The target is a NifU family protein from Saprospirales.

Target sequence: MSTAEKNDLLQKIDTALNDVRPHLKVDGGNVEVVDITDDNIVKIKWVGTCVNCNMSEMTMRAGIEQTLRNKIPEIQSVEAINGLTIQNHP

Starting antibody Fv, numbered sequentially along each chain: VH: EVQLQESGPGLVKPSQSLSLTCTVTGYSITSGSFWNWLRQLPGNKLEWMGYISYNGSTKYNPSLKRRISITRDTSKNQFFLQLNSVTTEDTATYYCARVDLRLISGMGYWGQGTSVTVSS VL: DIQMTQTTSSLSASLGDRVTISCRASQDIIKFLNWYQQKPDGTVKLLIYYASNLLSGVPSRFSGSGSGTDYSLTISNLDQDDIATYFCQQPLRLPLTFGGGTKLEIK

In silico complex, binder last:
Amino acid sequence: MSTAEKNDLLQKIDTALNDVRPHLKVDGGNVEVVDITDDNIVKIKWVGTCVNCNMSEMTMRAGIEQTLRNKIPEIQSVEAINGLTIQNHP
Amino acid sequence: EVQLQESGPGLVKPSQSLSLTCTVTGYSITSGSFWNWLRQLPGNKLEWMGYISYNGSTKYNPSLKRRISITRDTSKNQFFLQLNSVTTEDTATYYCARVDLRLISGMGYWGQGTSVTVSS
Amino acid sequence: DIQMTQTTSSLSASLGDRVTISCRASQDIIKFLNWYQQKPDGTVKLLIYYASNLLSGVPSRFSGSGSGTDYSLTISNLDQDDIATYFCQQPLRLPLTFGGGTKLEIK
């Protein structure tokens, strides 16, 4: 896909992620879209810090994938380039 | 349609290892999803034990972390539970289950369950 | 760990009744709450995910509600097929945890 088409799709994905960001912000986390491949695999990055370091990455990735595919049906899957950030919690 | 079936010995002696197999049909375990082991202890106590993901990564319940191993054989479309150093407290019905990512980590497919007794 | 509590361990009702099964989490789970049905033969089915979404093929007489720490499953027009034990489960934080179950019997 062209650079302009890719950038438009990345902006659309970023807007769609706003539906799941409130869930992440409970623990001080957030998510960014960093790329979409030619195979329509969305690459995300977990940002912020996890106040409680036991958040289920499985559940958050599932929620993001469902949200994105509902809004952008051509998306195949979502992959994270990093793990949820771990921070000591007293 | 996706089906999961547990298999393995129903009786294990204390201090030995418990080994169970989950056979998956209708879906490749490398194509997606998270492949879980659970058990039901006496008193209806359901416990999540851990998972192996489609890409081979694992997560374990911390209460079992030093005793549990979850592995797979992708050529046979199977994943395995090994629980080491068992005691009578490990007597339970064991289930394998598939998370459905479209159901926000709901476990949409379960095996029938297999009863395991730990006894001398 | 997030503790899931179902204070009613057993419930008896008549065919056609409406029953409500309660589930409480030890901390806010922001609607990340699943409901499962376990039949007497031990088979387990997912009924509801994300507090209120019915799985395809689940009868519409099942409904879920709640927020924060307090959640409920409502079964209207009870049928003989509803004889089962019902478990709530949170998938938000590891370890994944279940309630103790509520056994439903028909009088």

Every structure here, and every gain, loss or tie in binding, is a computational estimate rather than a measurement.

The first round is light Arg93Gln, in CDR-L3. The arginine forms a salt bridge with target Asp27, hydrogen bonds to Asn54 and lies against Asn54 and Met55. If you make this mutation, predicted binding goes down, so the starting design remains the template. The variant cannot be placed on the target with confidence. Glutamine can still hydrogen bond, but it is shorter and neutral, so the missing salt bridge is a likely cause.

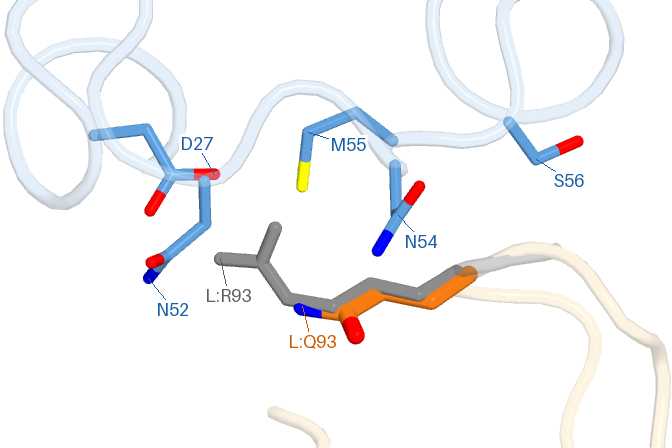
Light Arg93Gln near target Asp27, Asn54 and Met55, with the old side chain gray, the new one orange and target residues blue. These views use one predicted model apiece and draw its polar contacts as dashes; the text goes by what most predictions agree on, which may be fewer bonds.

Let's talk about heavy Ser105Trp together with light Arg93Tyr. The serine, in CDR-H3, touches target Met58 and Thr59 and hydrogen bonds to both the side chain and backbone of Thr59, while the arginine pairs with Asp27. The combination hurts predicted binding badly and is discarded. No reliable pose emerges. Tryptophan may be too bulky and tyrosine lacks the charge, but this round cannot divide the blame.

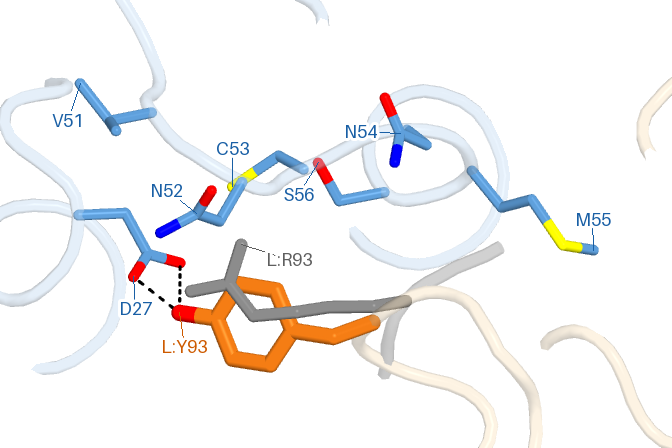
Light Arg93Tyr with target Asp27, Asn54 and Met55.

Next come heavy Arg102Phe and light Phe32Ile. The CDR-H3 arginine sits near another positive charge, target Arg69, and the CDR-L1 phenylalanine rests on target His23, Thr59 and Met60. This variant is expected to keep roughly the template's affinity and is not adopted. The pose shifts: heavy Phe102 has no consistent partner, and light Ile32 only grazes target Thr59 and Gly63. Relief of repulsion might offset lost packing, though two mutations and a different pose make that a guess.

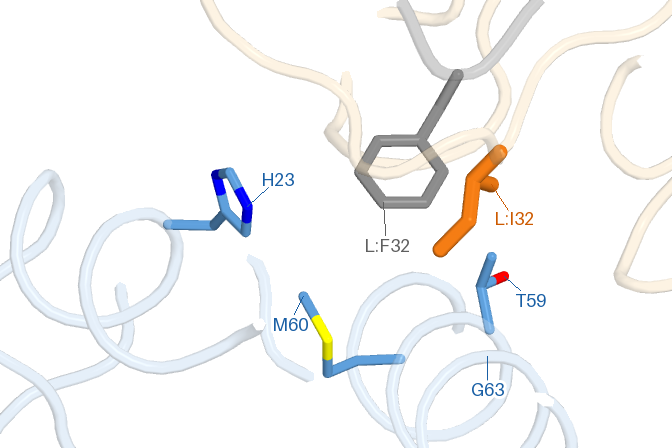
Light Phe32Ile with target His23, Thr59, Met60 and Gly63.

Heavy Ser105Asn replaces the hydroxyl bonded to target Thr59 with a larger amide. Make this mutation and computed binding drops sharply, so the template stays. There is no trustworthy pose to inspect. Since asparagine is also polar, I suspect that its size or shape is the trouble.

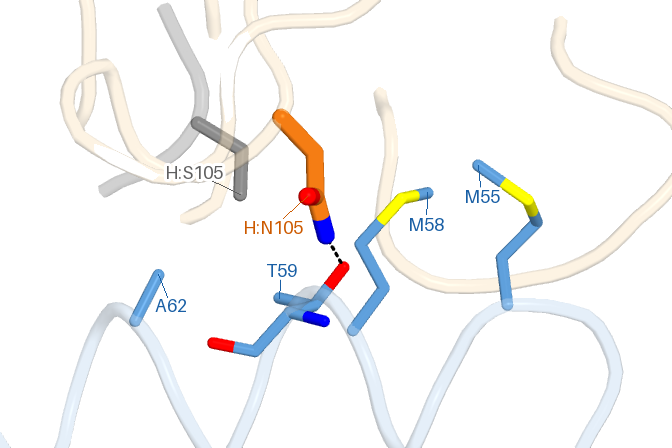
Heavy Ser105Asn beside target Met58, Thr59 and Ala62.

Now consider heavy Ser105Glu, which puts a negative charge where the serine meets target Met58 and Thr59. It does heavy damage to predicted binding and is dropped. Again the model finds no convincing pose. Glutamate needs more room than serine, and burying its charge without a partner would probably add to the cost.

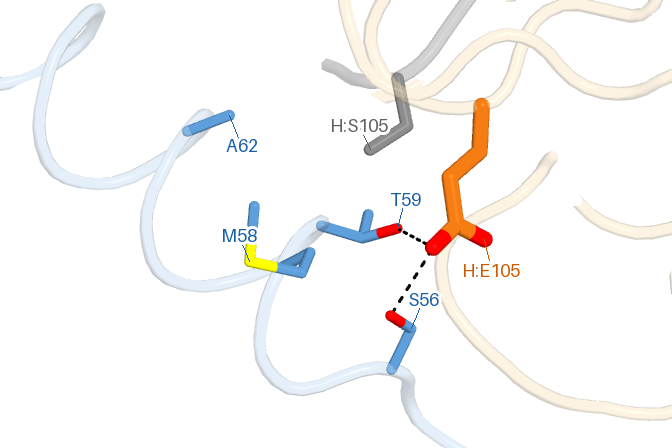
Heavy Ser105Glu beside target Met58, Thr59 and Ala62.

Light Arg93Asn returns to the residue that bridges to target Asp27 and bonds to Asn54. The variant is predicted to lose affinity, leaving the template unchanged. Its placement is uncertain, as with glutamine. Apparently a neutral amide cannot stand in for a long, positively charged side chain here.

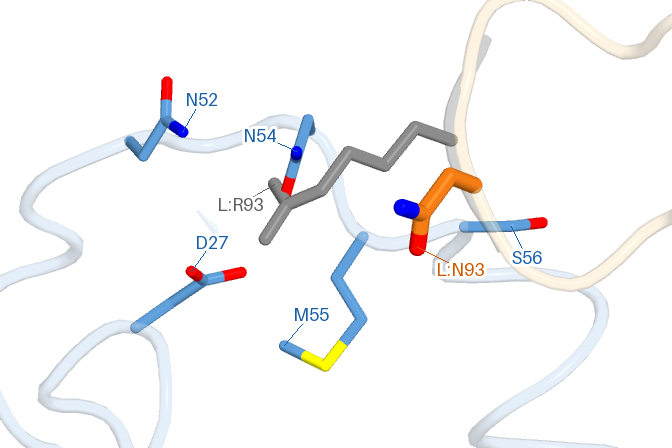
Light Arg93Asn near target Asp27, Asn54 and Met55.

One position along is light Leu94Phe. The leucine hydrogen bonds to target Asn54 through its backbone and leans on Ser56. With this mutation, modelled binding stays about where it was, and the template is kept. Phenylalanine preserves those contacts, although the bond from heavy Tyr54 to target Arg61 disappears. The tolerance makes sense if this position works mostly through its main chain.

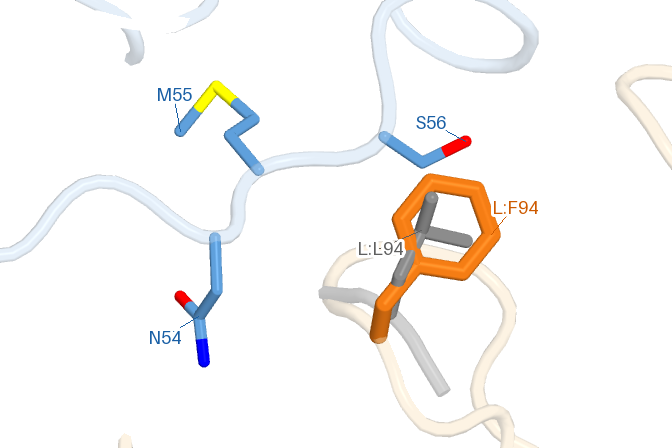
Light Leu94Phe with target Asn54, Met55 and Ser56.

Let's look at heavy Ser105Gly, which removes the side chain bonded to target Thr59. It makes little difference to predicted binding and is not carried forward. Glycine just brushes target Thr59 and Ala62, while light Pro91 gains contact with Thr59. So the hydroxyl looks dispensable, and the trouble with asparagine and glutamate is more plausibly crowding.

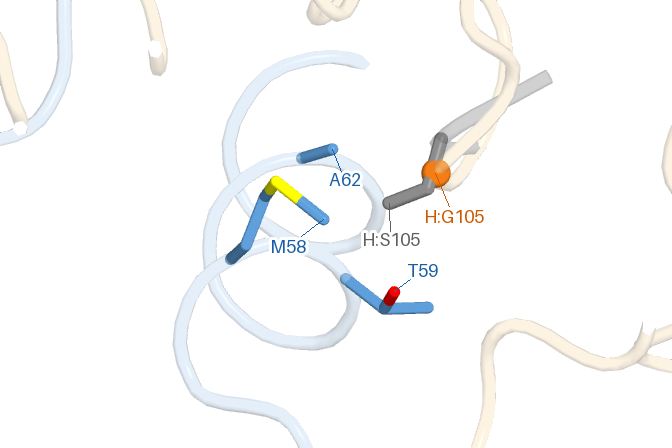
Heavy Ser105Gly with target Met58, Thr59 and Ala62.

Light Tyr49Asp alters a framework residue that only skims target Gln66. The variant should, by prediction, roughly match the template, which stays in place. Aspartate makes no lasting target contact. Elsewhere, heavy Phe34 picks up target Arg61 and light Pro91 picks up Thr59, while heavy Tyr54 loses its bond to Arg61 and light Arg93 loses Met55. The position seems too peripheral to matter much.

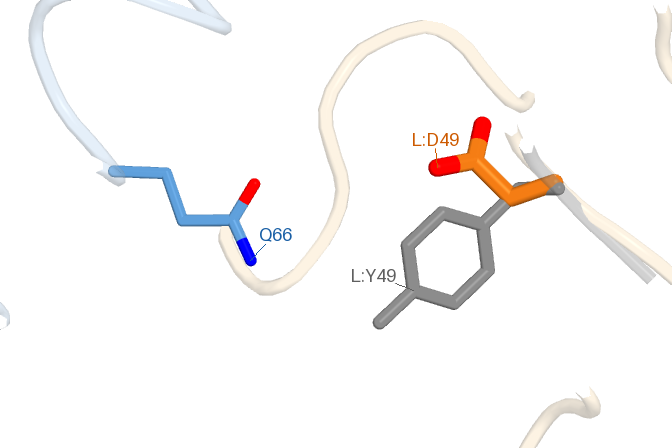
Light Tyr49Asp near target Gln66.

Heavy Ile104Tyr changes a CDR-H3 residue that lies against target Gln66. If you make it, predicted binding goes up, and this variant becomes the template. Tyrosine keeps Gln66 and also covers target Gly63. A glycine leaves an exposed patch on a helix, and a flat ring can probably settle there better than a branched isoleucine.

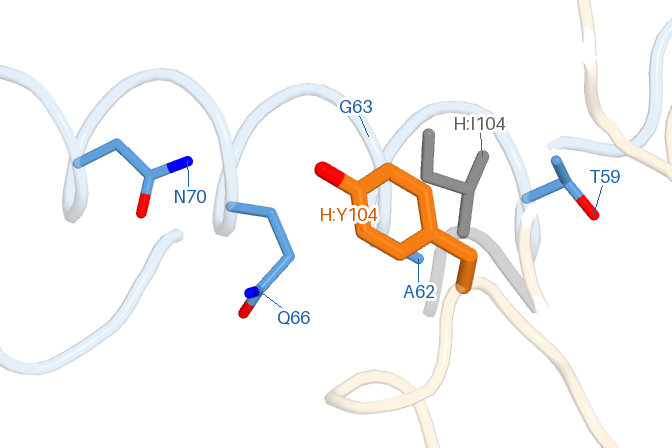
Heavy Ile104Tyr with target Ala62, Gly63 and Gln66.

Now for heavy Arg102Tyr. In the current template, the arginine forms a salt bridge with target Glu65 while still sitting near Arg69. The mutation leaves predicted binding about the same and is not kept. Tyrosine finds no stable contact, heavy Leu101 gains target Arg61, and heavy Tyr104 loses Gly63. Removing an attraction and a repulsion together may simply cancel out.

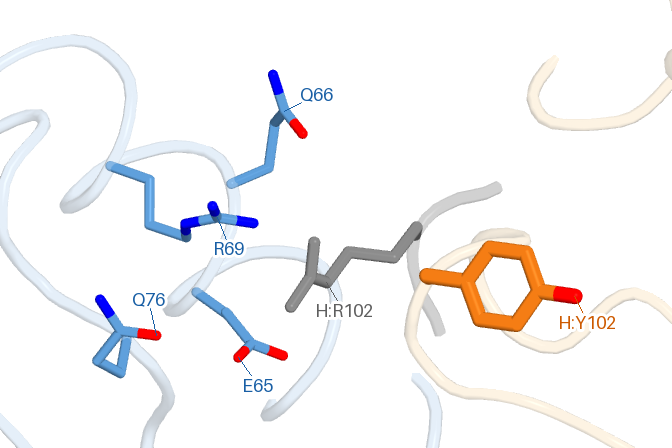
Heavy Arg102Tyr near target Glu65, Gln66 and Arg69.

The next round pairs light Ile30Ala with light Leu94Asn. The CDR-L1 isoleucine touches target His23, and the leucine has a backbone bond to Asn54 and contact with Ser56. This variant is predicted to gain affinity, and both mutations enter the template. Light Ala30 hardly reaches target His23, but light Phe32 now settles against it, and light Asn94 keeps the leucine's contacts. Trimming position 30 may make room for the ring, or asparagine may suit the polar target loop. Neither mutation is tested alone, so the credit belongs to the pair.

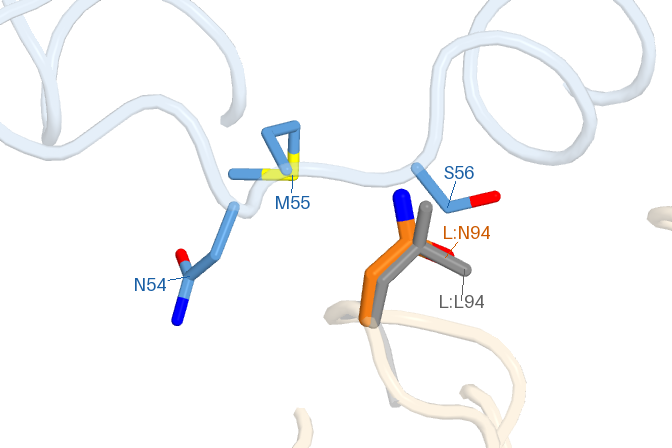
Light Leu94Asn with target Asn54, Met55 and Ser56.

Light Pro91Asn changes a CDR-L3 residue whose backbone hydrogen bonds to target Thr59. Make this swap and computed binding goes down, so proline stays. The bond survives, and heavy Arg102 even adds a backbone bond to target Gln66, so the contacts don't explain the loss. Perhaps proline's rigidity helps hold the loop in shape.

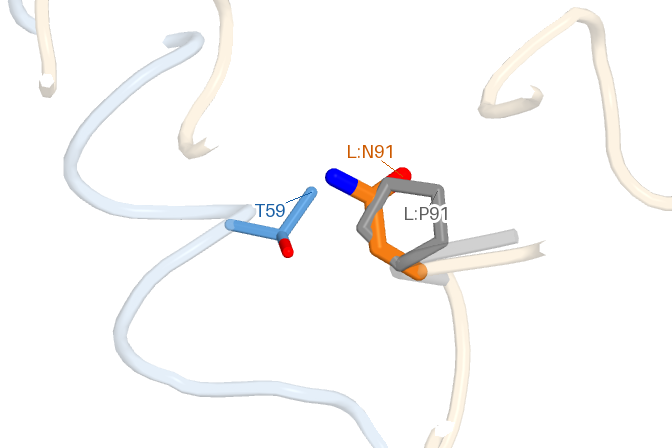
Light Pro91Asn beside target Thr59.

Let's talk about heavy Arg102Leu. Here the arginine lies against target Arg69, with the two positive charges close. The mutation hurts predicted binding severely and is set aside. Leucine touches target Gln66 and bonds to it through its backbone, which hardly accounts for such a drop. Tyrosine was tolerated on an earlier template, so a simple need for positive charge doesn't fit either.

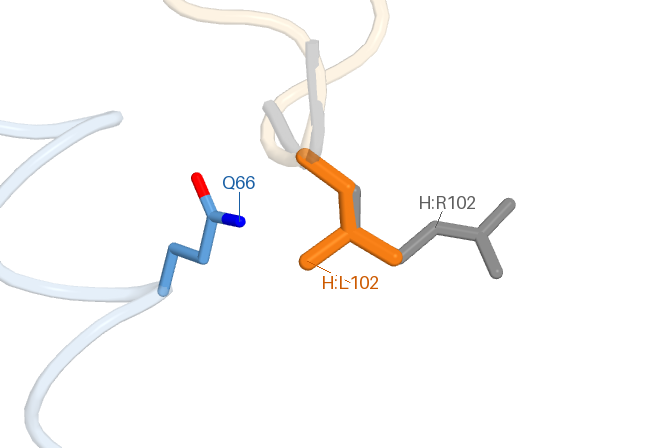
Heavy Arg102Leu near target Gln66, with the old binder laid onto the new pose.

Light Arg93Ile puts a hydrophobic residue in place of the one bonded to target Asp27 and Asn54. The variant is expected to lose a great deal of affinity and is not adopted. Isoleucine touches Asn54 and Met55, but its side chain can make neither polar bond. Heavy Ser105 gains bonds to the backbone of target Met58 and Thr59, and light Phe32 loses Met60. As with the other replacements here, the lost salt bridge is the likeliest cause.

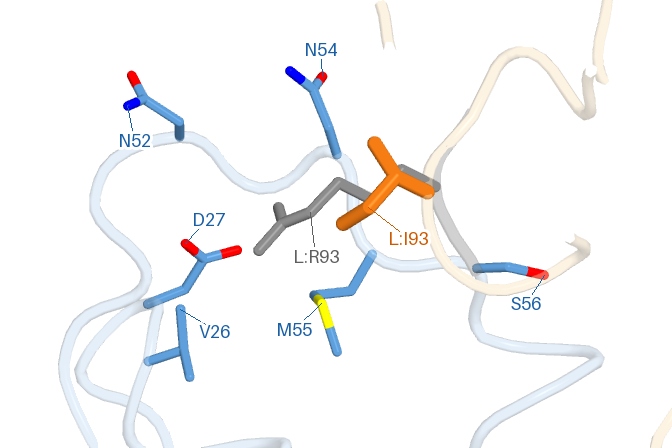
Light Arg93Ile with target Asp27, Asn54 and Met55.

Heavy Asn36Phe, in CDR-H1, replaces a residue that scarcely reaches target Met58. With this mutation, predicted binding rises, and the variant becomes the template. The ring presses against Met58, and heavy Leu101 now meets it too, although heavy Ser105 loses contact with Met58 and heavy Tyr54 stops packing against target Arg61. Methionine sits well against aromatic rings, so phenylalanine probably completes a hydrophobic pocket that asparagine lined poorly.

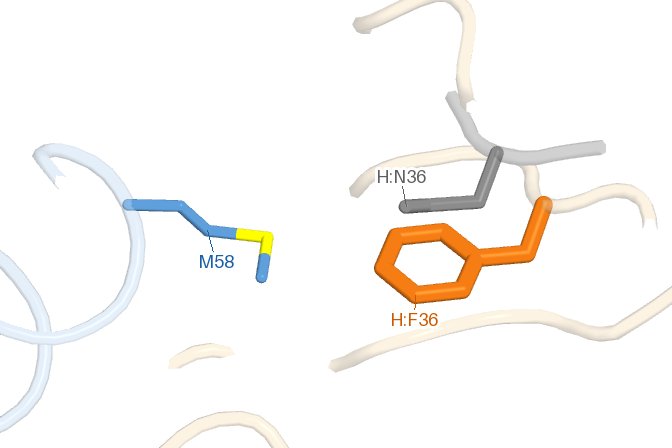
Heavy Asn36Phe beside target Met58.

Consider heavy Ser105Leu, at the serine that touches and hydrogen bonds to target Thr59. It greatly weakens predicted binding, and the template stands. No dependable pose is found. Polar, charged and hydrophobic replacements larger than serine have all fared badly while glycine was tolerated, which points to a lack of space.

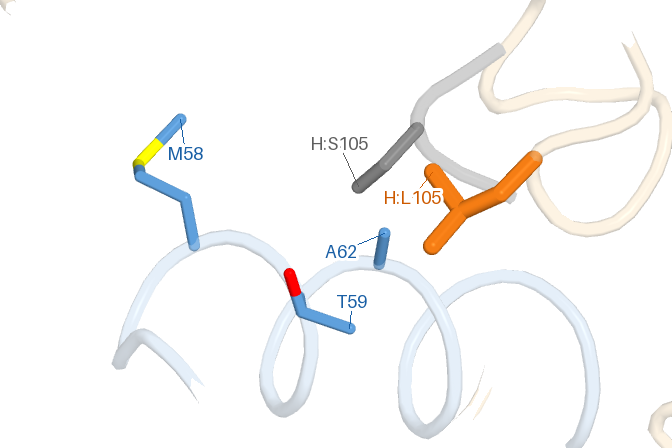
Heavy Ser105Leu beside target Met58, Thr59 and Ala62.

The best design overall carries heavy Asn36Phe and Ile104Tyr with light Ile30Ala and Leu94Asn. It is predicted to bind far better than the starting design, though its modelled interface is only moderately confident.

Final sequence: VH: EVQLQESGPGLVKPSQSLSLTCTVTGYSITSGSFWFWLRQLPGNKLEWMGYISYNGSTKYNPSLKRRISITRDTSKNQFFLQLNSVTTEDTATYYCARVDLRLYSGMGYWGQGTSVTVSS VL: DIQMTQTTSSLSASLGDRVTISCRASQDIAKFLNWYQQKPDGTVKLLIYYASNLLSGVPSRFSGSGSGTDYSLTISNLDQDDIATYFCQQPLRNPLTFGGGTKLEIK

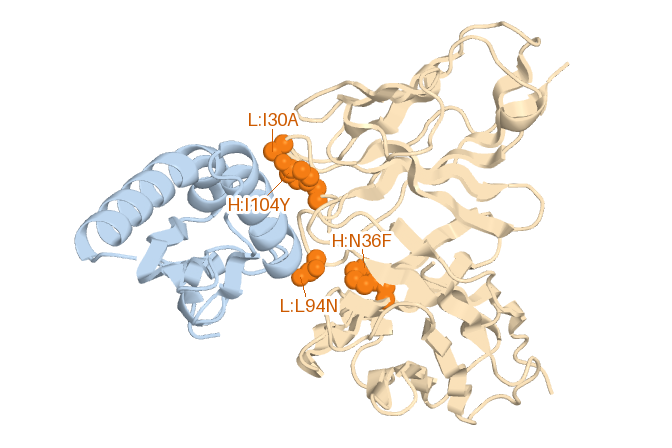
The final complex, with the target pale blue, the binder pale orange and side chains that differ from the start as orange spheres.

So what does this target want? The predictions favor a hydrophobic, largely aromatic pocket around target Met58, formed by heavy Phe34, Phe36, Tyr51, Val99 and Leu101. They also favor a ring at heavy 104 over target Gly63 and Gln66. In the final model, light Phe32 covers target His23 and Thr59, and heavy Tyr54 bonds to Arg61.

On the polar side, they favor arginine at light 93, paired with target Asp27, and proline at light 91. The backbones of light 91, 92 and 94 bond to target Thr59, Ser56 and Asn54 respectively. Light 94 accepts varied side chains, with asparagine favored in combination with alanine at light 30.

Heavy 105 should stay as small as serine or glycine. The predictions argue against anything larger there, against neutral residues at light 93, and against leucine at heavy 102, where removing the charge near target Arg69 never brings a computed gain.